Q: The target is ribosome-binding factor A from Candidatus Amoebophilus: MNDSVKKMQKSSIILRNLREIFLHELANSFGNILVTVTSLYICDKTRVVKVYVSFMPSQNGPRMIKELEKHKSKIRGLLGKRLANKLRSIPELKFHLDNSIERAYHIEKLLNGFEVSLTKASISV

The starting design is a 92-residue minibinder: DLKKRRKSLKEFIKIVKEFDDGDKEIKKDLIKFGRHFQLVLDQIEALEKLDEDSDDDDSFFEKFSNPDQIFQFVQRFIKLLKVVRKKKKKKQ

Backbone model:
């Protein structure tokens, strides 16, 4: 089994279990804010897993990352309990804000401006 | 209501993939957004199934107004892409 496949399998196991932890163990820890794990990347050199998350509502993303970091030890502990038989050691977690929704809003504004420009060119000034 | 939103999101992704004149990076970003929102809807559905084992009658989706705003955004975006596509075909 090549290293790329092993890394993908490791990423998938960690991702699935993190999503389960947020669903079952931390669902009420953030009030009415939905926390979604959108992706993760394993940094082999540093043994760190970069975990990308989104918040809904998305206001104060940086503050919500700080709140999430306060739960890091609990999350690592829960992940360790779930994966003790599958991972030699539980990696350090670093949480990052996912900005894909913000980028989509930006693209909408660009396309909306393009649509208005096409209308002016086609109909009148 | 989750069923309607999933249908709209599948339509959004389909339209984005078929958008020939789009910037490759814009297309890539919109596909990532679509898949991201699919994960959000899956999570909400899973939470609502867990909530069905309780006496709480409130819809979980109604408690989170932000996903509803994103769904309205998706609908608006579909309409915008269809307009842009039609106008480009007329100019060809």
């Amino acid at each position: 089994m090549n290293d790329s496949v092993k890394k993908m399998q490791k990423s998938s196991i960690i991702l699935r279990n993190l999503r389960e932890i947020f669903l079952h163990e931390l669902a009420n820890s953030f009030g009415n804010i939905l926390v979604t794990v959108t992706s993760l990347y394993i940094c082999d050199k540093t043994r760190v897993v970069k975990v990308y998350v989104s918040f809904m509502p998305s206001q104060n993303g940086p503050r919500m990352i700080k709140e999430l970091e306060k739960h890091k030890s609990k999350i690592r502990g829960l992940l360790g309990k779930r994966l003790a038989n599958k991972l030699r050691s539980i990696p350090e977690l670093k949480f990052h804000l996912d900005n894909s929704i913000e980028r989509a809003y930006h693209i909408e504004k660009l396309l909306n401006g393009f649509e208005v420009s096409l209308t002016k060119a086609s109909i009148s000034v | 209501d989750l069923k309607k939103r999933r249908k709209s999101l599948k339509e959004f992704i389909k339209i984005v993939k078929e958008f020939d004149d789009g910037d490759k990076e814009i297309k890539k970003d919109l596909i990532k957004f679509g898949r991201h929102f699919q994960l959000v809807l899956d999570q909400i559905e899973a939470l609502e199934k867990l909530d069905e084992d309780s006496d709480d009658d409130d819809s979980f989706f109604e408690k989170f107004s932000n996903p509803d705003q994103i769904f309205q955004f998706v609908q608006r975006f579909i309409k915008l892409l269809k307009v842009v596509r039609k106008k480009k075909k007329k100019k060809q």

How does it sit?

A: Its second helix lies across the target's strands around T36 and M56, reaching helical residues L23 and I107 on either side. Its third follows the target helix bearing E108 and E115. All structures and binding effects here are computed, not measured, and reflect a structure prediction model's judgment of the interface.

Q: What do the binder replacements Q43N and N66I do?

A: Predicted binding hardly changes, so neither is kept. The shorter N43 retains a hydrogen bond to target T36 but loses the one to V35's backbone. Position 66 shifts from target P57 to M56.

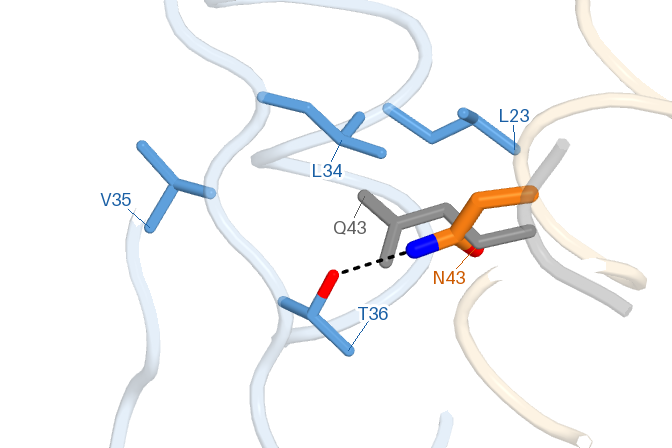
Q43N beside target L23, L34, V35 and T36, with the old side chain gray, the new orange and the target blue. Dashes in these pictures mark polar contacts in a single prediction; the discussion ignores those that don't recur across predictions.

Q: And V40F with I44R, in the second helix?

A: They are expected to hurt badly, leaving no reliable placement. V40 rests against target T36 and M56, and I44 against L34. Aromatic bulk or a charge may suit this largely nonpolar patch poorly.

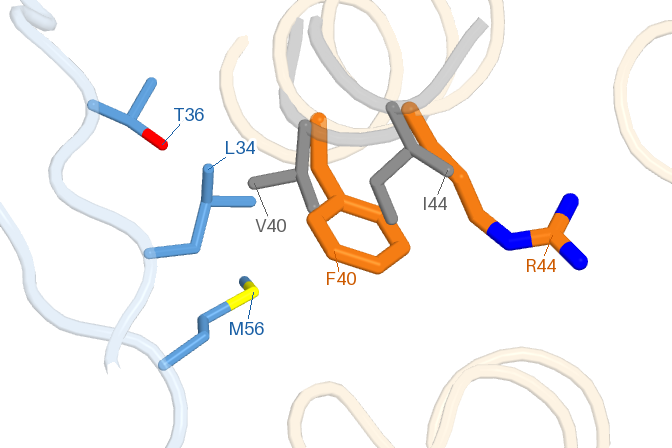
V40F and I44R with target L34, T36 and M56.

Q: What about L47F and L81N?

A: This variant is a far poorer predicted binder, with an uncertain position. Originally, L47 meets target L23 and L81 grazes L111. Either crowding at 47 or polarity at 81 could be responsible.

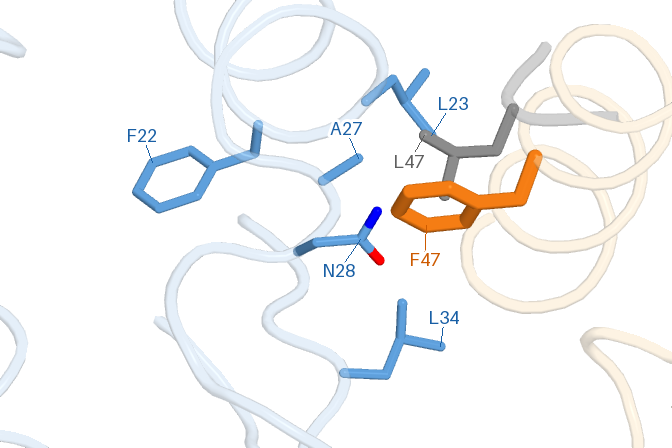
L47F among target F22, L23, A27 and L34.

Q: How do R76Q and L81I fare in the third helix?

A: They are predicted to impair binding severely, and the binding arrangement becomes unclear. Neutral glutamine cannot reproduce R76's salt bridge to target E108, though L81I may contribute too.

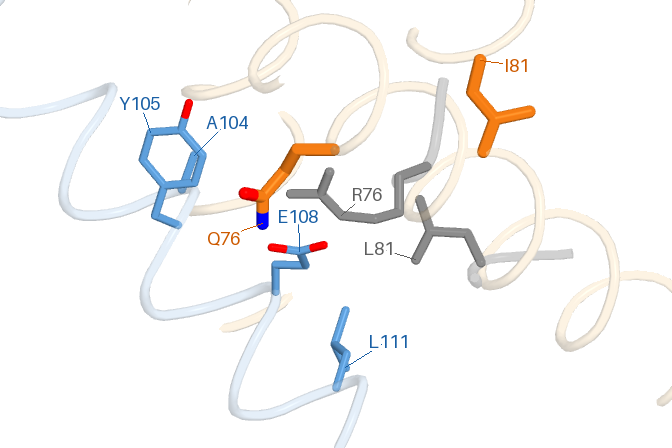
R76Q and L81I overlaid on the earlier pose, near target E108 and L111.

Q: What happens with L39K and F64Y?

A: The pair is expected to hurt greatly. L39 touches target R19 and T38, while F64 covers target N32, I33 and L34. Lysine might repel R19, but the variant cannot be placed well enough to tell.

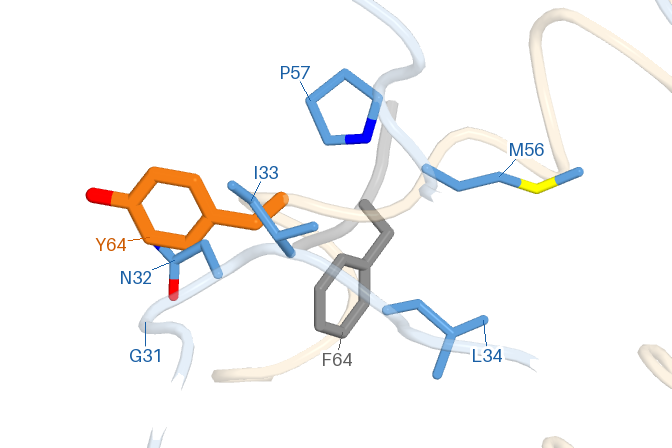
F64Y overlaid on the earlier pose, near target N32, I33 and L34.

Q: And V40L with L80I?

A: Predicted binding is about the same, so the starting design stays. L40 trades target T36 for L34 while keeping M56. I80 keeps target L111 but gives up E108 and N112. Both remain aliphatic, which may explain the tolerance.

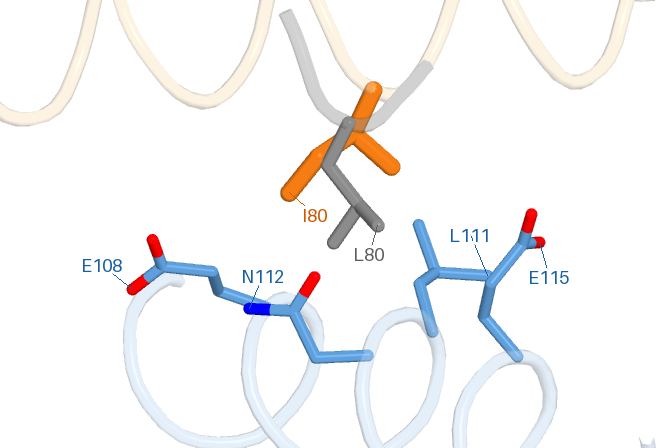
L80I with target E108, L111, N112 and E115.

Q: What of F33N and H36K?

A: They make a much poorer predicted binder, with no dependable placement. F33 lies against target I101 and A104, and H36 hydrogen-bonds to target S54 and S100. Losing the ring's nonpolar cover or adding a charge nearby could each be costly.

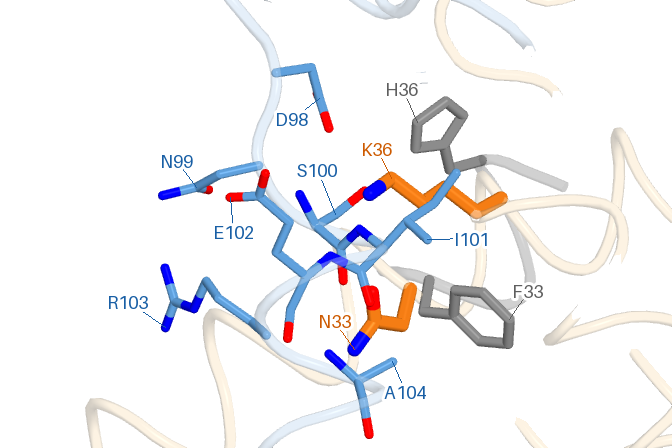
F33N and H36K overlaid on the earlier pose, near target S100, I101 and A104.

Q: How about H36I with V40Q?

A: These are predicted to improve binding, and both enter the best design so far. I36 keeps contact with target T38 while giving up histidine's hydrogen bonds. The longer Q40 reaches target L34 as well as T36 and M56. A better fit over the strands may outweigh the lost bonds, but neither replacement can be credited alone.

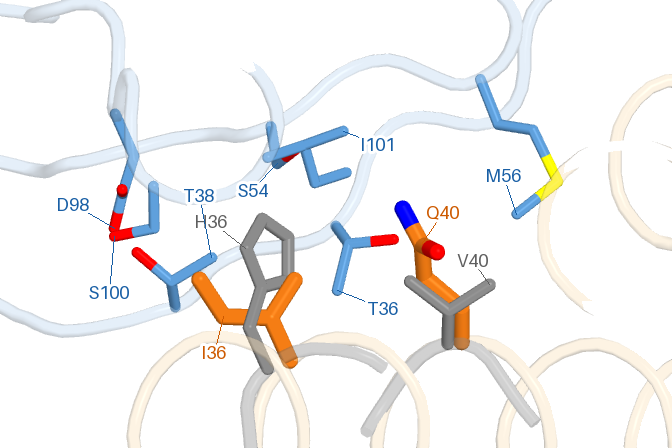
H36I and V40Q with target T36, T38, S54 and M56.

Q: From there, what do I36H and Q43E do?

A: They are expected to hurt severely, leaving the pose unresolved. Q43 hydrogen-bonds to target T36 and the backbone of V35. Glutamate adds charge and lacks the amide's hydrogen donor, a plausible problem, though the returning histidine may share the blame.

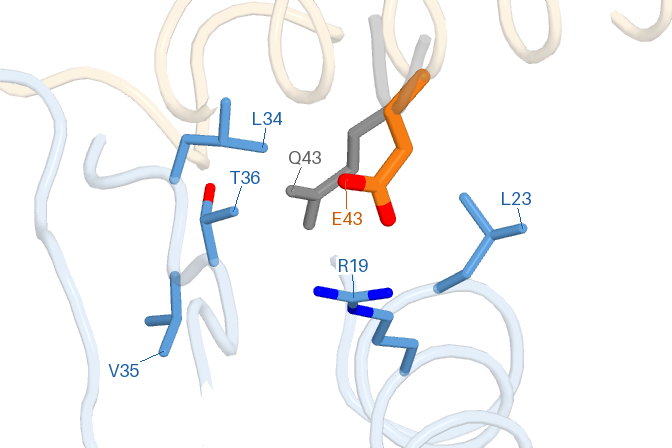
Q43E overlaid on the earlier pose, near target L34, V35 and T36.

Q: And V83L with K90R?

A: Predicted binding is essentially unchanged, and neither is adopted. Leucine touches target E115 just as valine does, and neither residue at 90 holds a consistent contact.

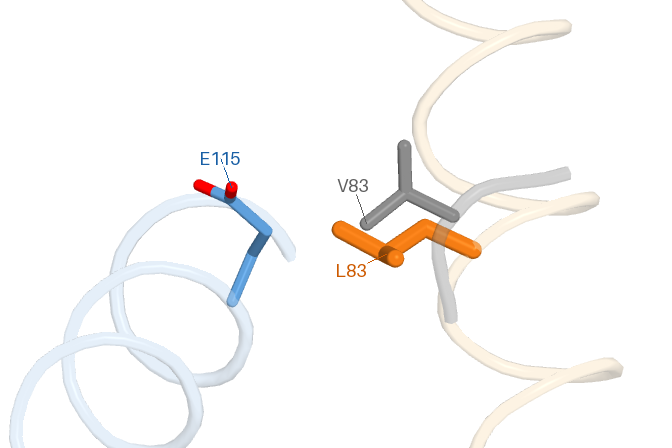
V83L beside target E115.

Q: What if V83L comes with L39A?

A: That is predicted to impair binding sharply. L39 leans on target R19, whereas alanine only brushes R19, T36 and V37. L83 still meets target E115 and is tolerated in the previous variant, so lost bulk at 39 is the likelier cause.

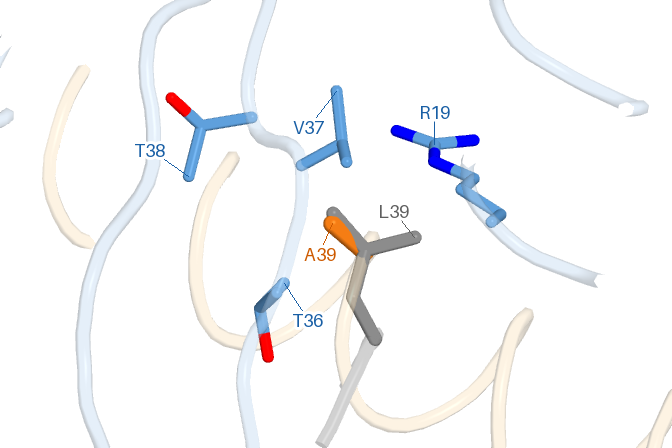
L39A with target R19, T36, V37 and T38.

Q: What do F64I and P67F do in the third helix?

A: They give a better predicted binder, and both are carried forward. I64 lets go of target N32, I33 and L34, while F67 touches M56 as proline does. Binder L39 and Q43 gain contact with target T36, and E62 with N32, so the benefit may come from the binder resettling.

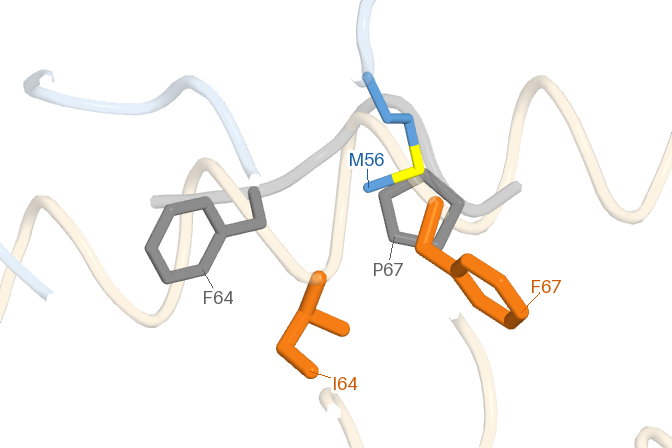
F64I and P67F with target M56, the old binder overlaid on the new pose.

Q: How about K63N and F77Y?

A: They are expected to hurt greatly. K63 hydrogen-bonds to target A27's backbone and touches N32, whereas the shorter asparagine meets P57. Position 77 leaves target A104, I107 and E108 for L111. Binder E62 and N66 also lose target N32, suggesting a looser hold on that loop.

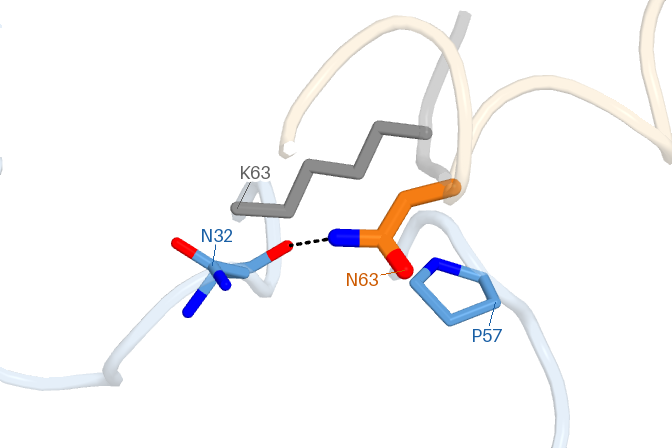
K63N near target N32 and P57, the old binder overlaid on the new pose.

Q: And binder K32L with F73L?

A: Little changes in predicted binding, so neither is kept. L32 removes a positive charge near target R103, while L73 keeps target Y105 and E108 but loses A104. The effects may be small or may cancel.

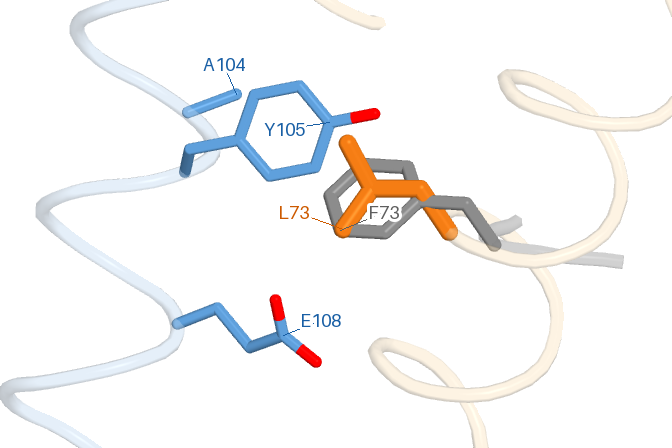
F73L with target A104, Y105 and E108.

Q: What comes of D29F and L81K?

A: The variant is a far poorer predicted binder. F29 spreads onto target S100 and A104 but forfeits aspartate's salt bridge to R103, and K81 loses leucine's light touch on target L111. Added contact apparently fails to offset these losses and others around target T36 and A27.

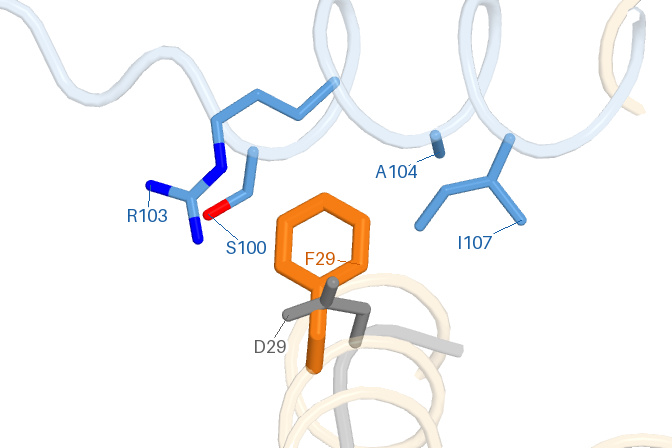
D29F with target S100, R103, A104 and I107.

Q: What about K63A and F67M?

A: They are predicted to impair binding. M67 still meets target M56, but alanine cannot make K63's hydrogen bond to target A27, and binder N66 loses its bond to N32's backbone. Again, lysine's reach may matter.

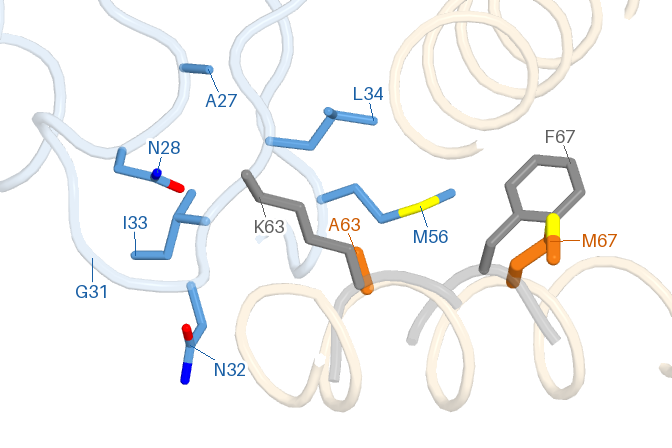
K63A and F67M with target A27, N32 and M56.

Q: And L39F with F77L?

A: These are expected to help, and both join the best design so far. F39 keeps target R19 and T36 and adds T38. L77 retains target E108 but releases A104 and I107. The ring's wider cover plausibly contributes, although its effect is not isolated.

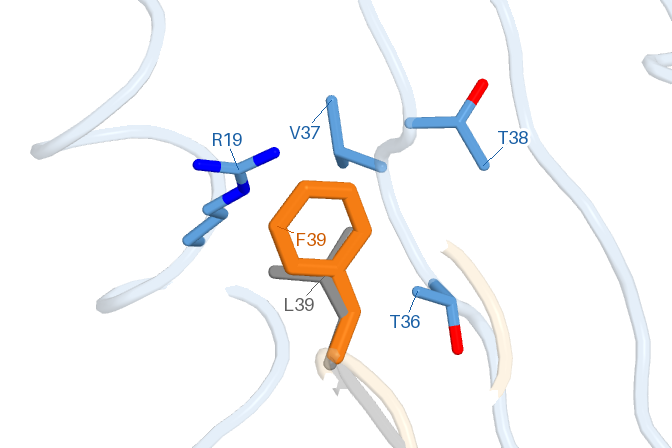
L39F with target R19, T36, V37 and T38.

Q: How do I36H and D68K fare?

A: They make a poorer predicted binder. Histidine regains hydrogen bonds to target S54 and S100, yet binder Q40 loses target L34. Position 68 has no stable target contact before or after.

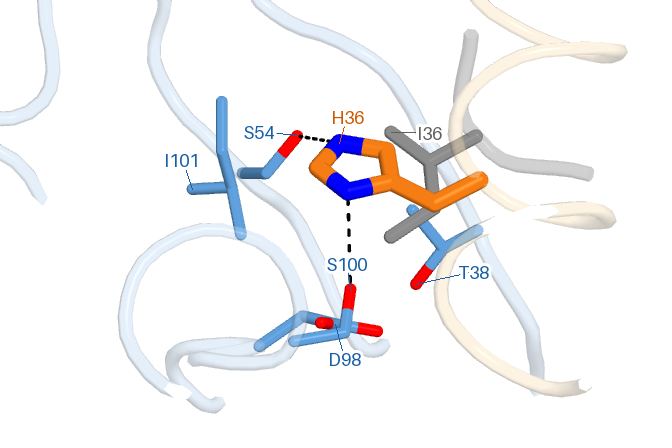
I36H with target T38, S54, S100 and I101.

Q: And I36H with K90R?

A: This too is expected to hurt. The same hydrogen bonds return, Q40 loses target L34 and M56, and R90 makes no lasting contact. Histidine is the common factor, perhaps because it unsettles Q40 one helical turn away.

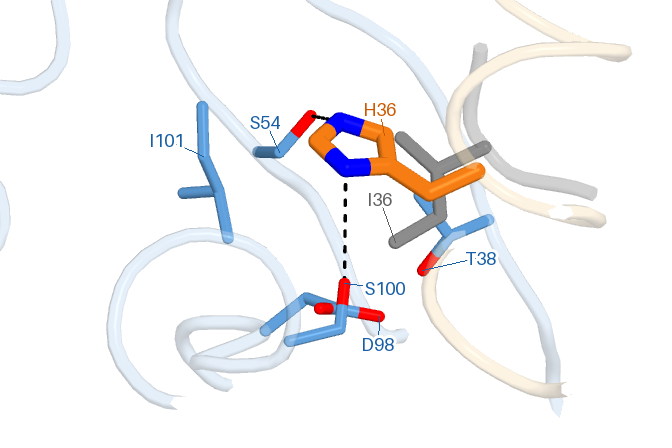
I36H near target T38, S54, D98 and S100.

Q: Which design is best overall?

A: The one carrying H36I, L39F, V40Q, F64I, P67F and F77L, a far better predicted binder than the start, with a confidently modelled interface: DLKKRRKSLKEFIKIVKEFDDGDKEIKKDLIKFGRIFQFQLDQIEALEKLDEDSDDDDSFFEKISNFDQIFQFVQRLIKLLKVVRKKKKKKQ

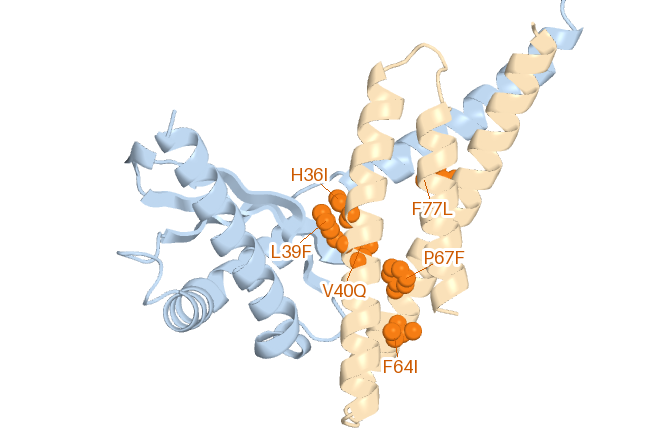
The final complex, with the target pale blue, the binder pale orange and side chains changed from the start as orange spheres.

Q: What does this target want from a binder?

A: The predictions favor close cover of its strands: isoleucine at binder position 36, a large nonpolar residue at 39, glutamine at 40 and a neutral amide at 43. They favor F33 against target I101 and A104, F67 against M56, and a long K63 reaching A27's backbone. The preferred design also pairs binder D29, R76 and K87 with opposite charges on target R103, E108 and E115.

They disfavor histidine at 36 despite its hydrogen bonds, alanine at 39, shorter side chains at 63, new charges facing the strands and loss of the salt bridges at 29 and 76. Because the replacements come in pairs, these single-position preferences remain inferences.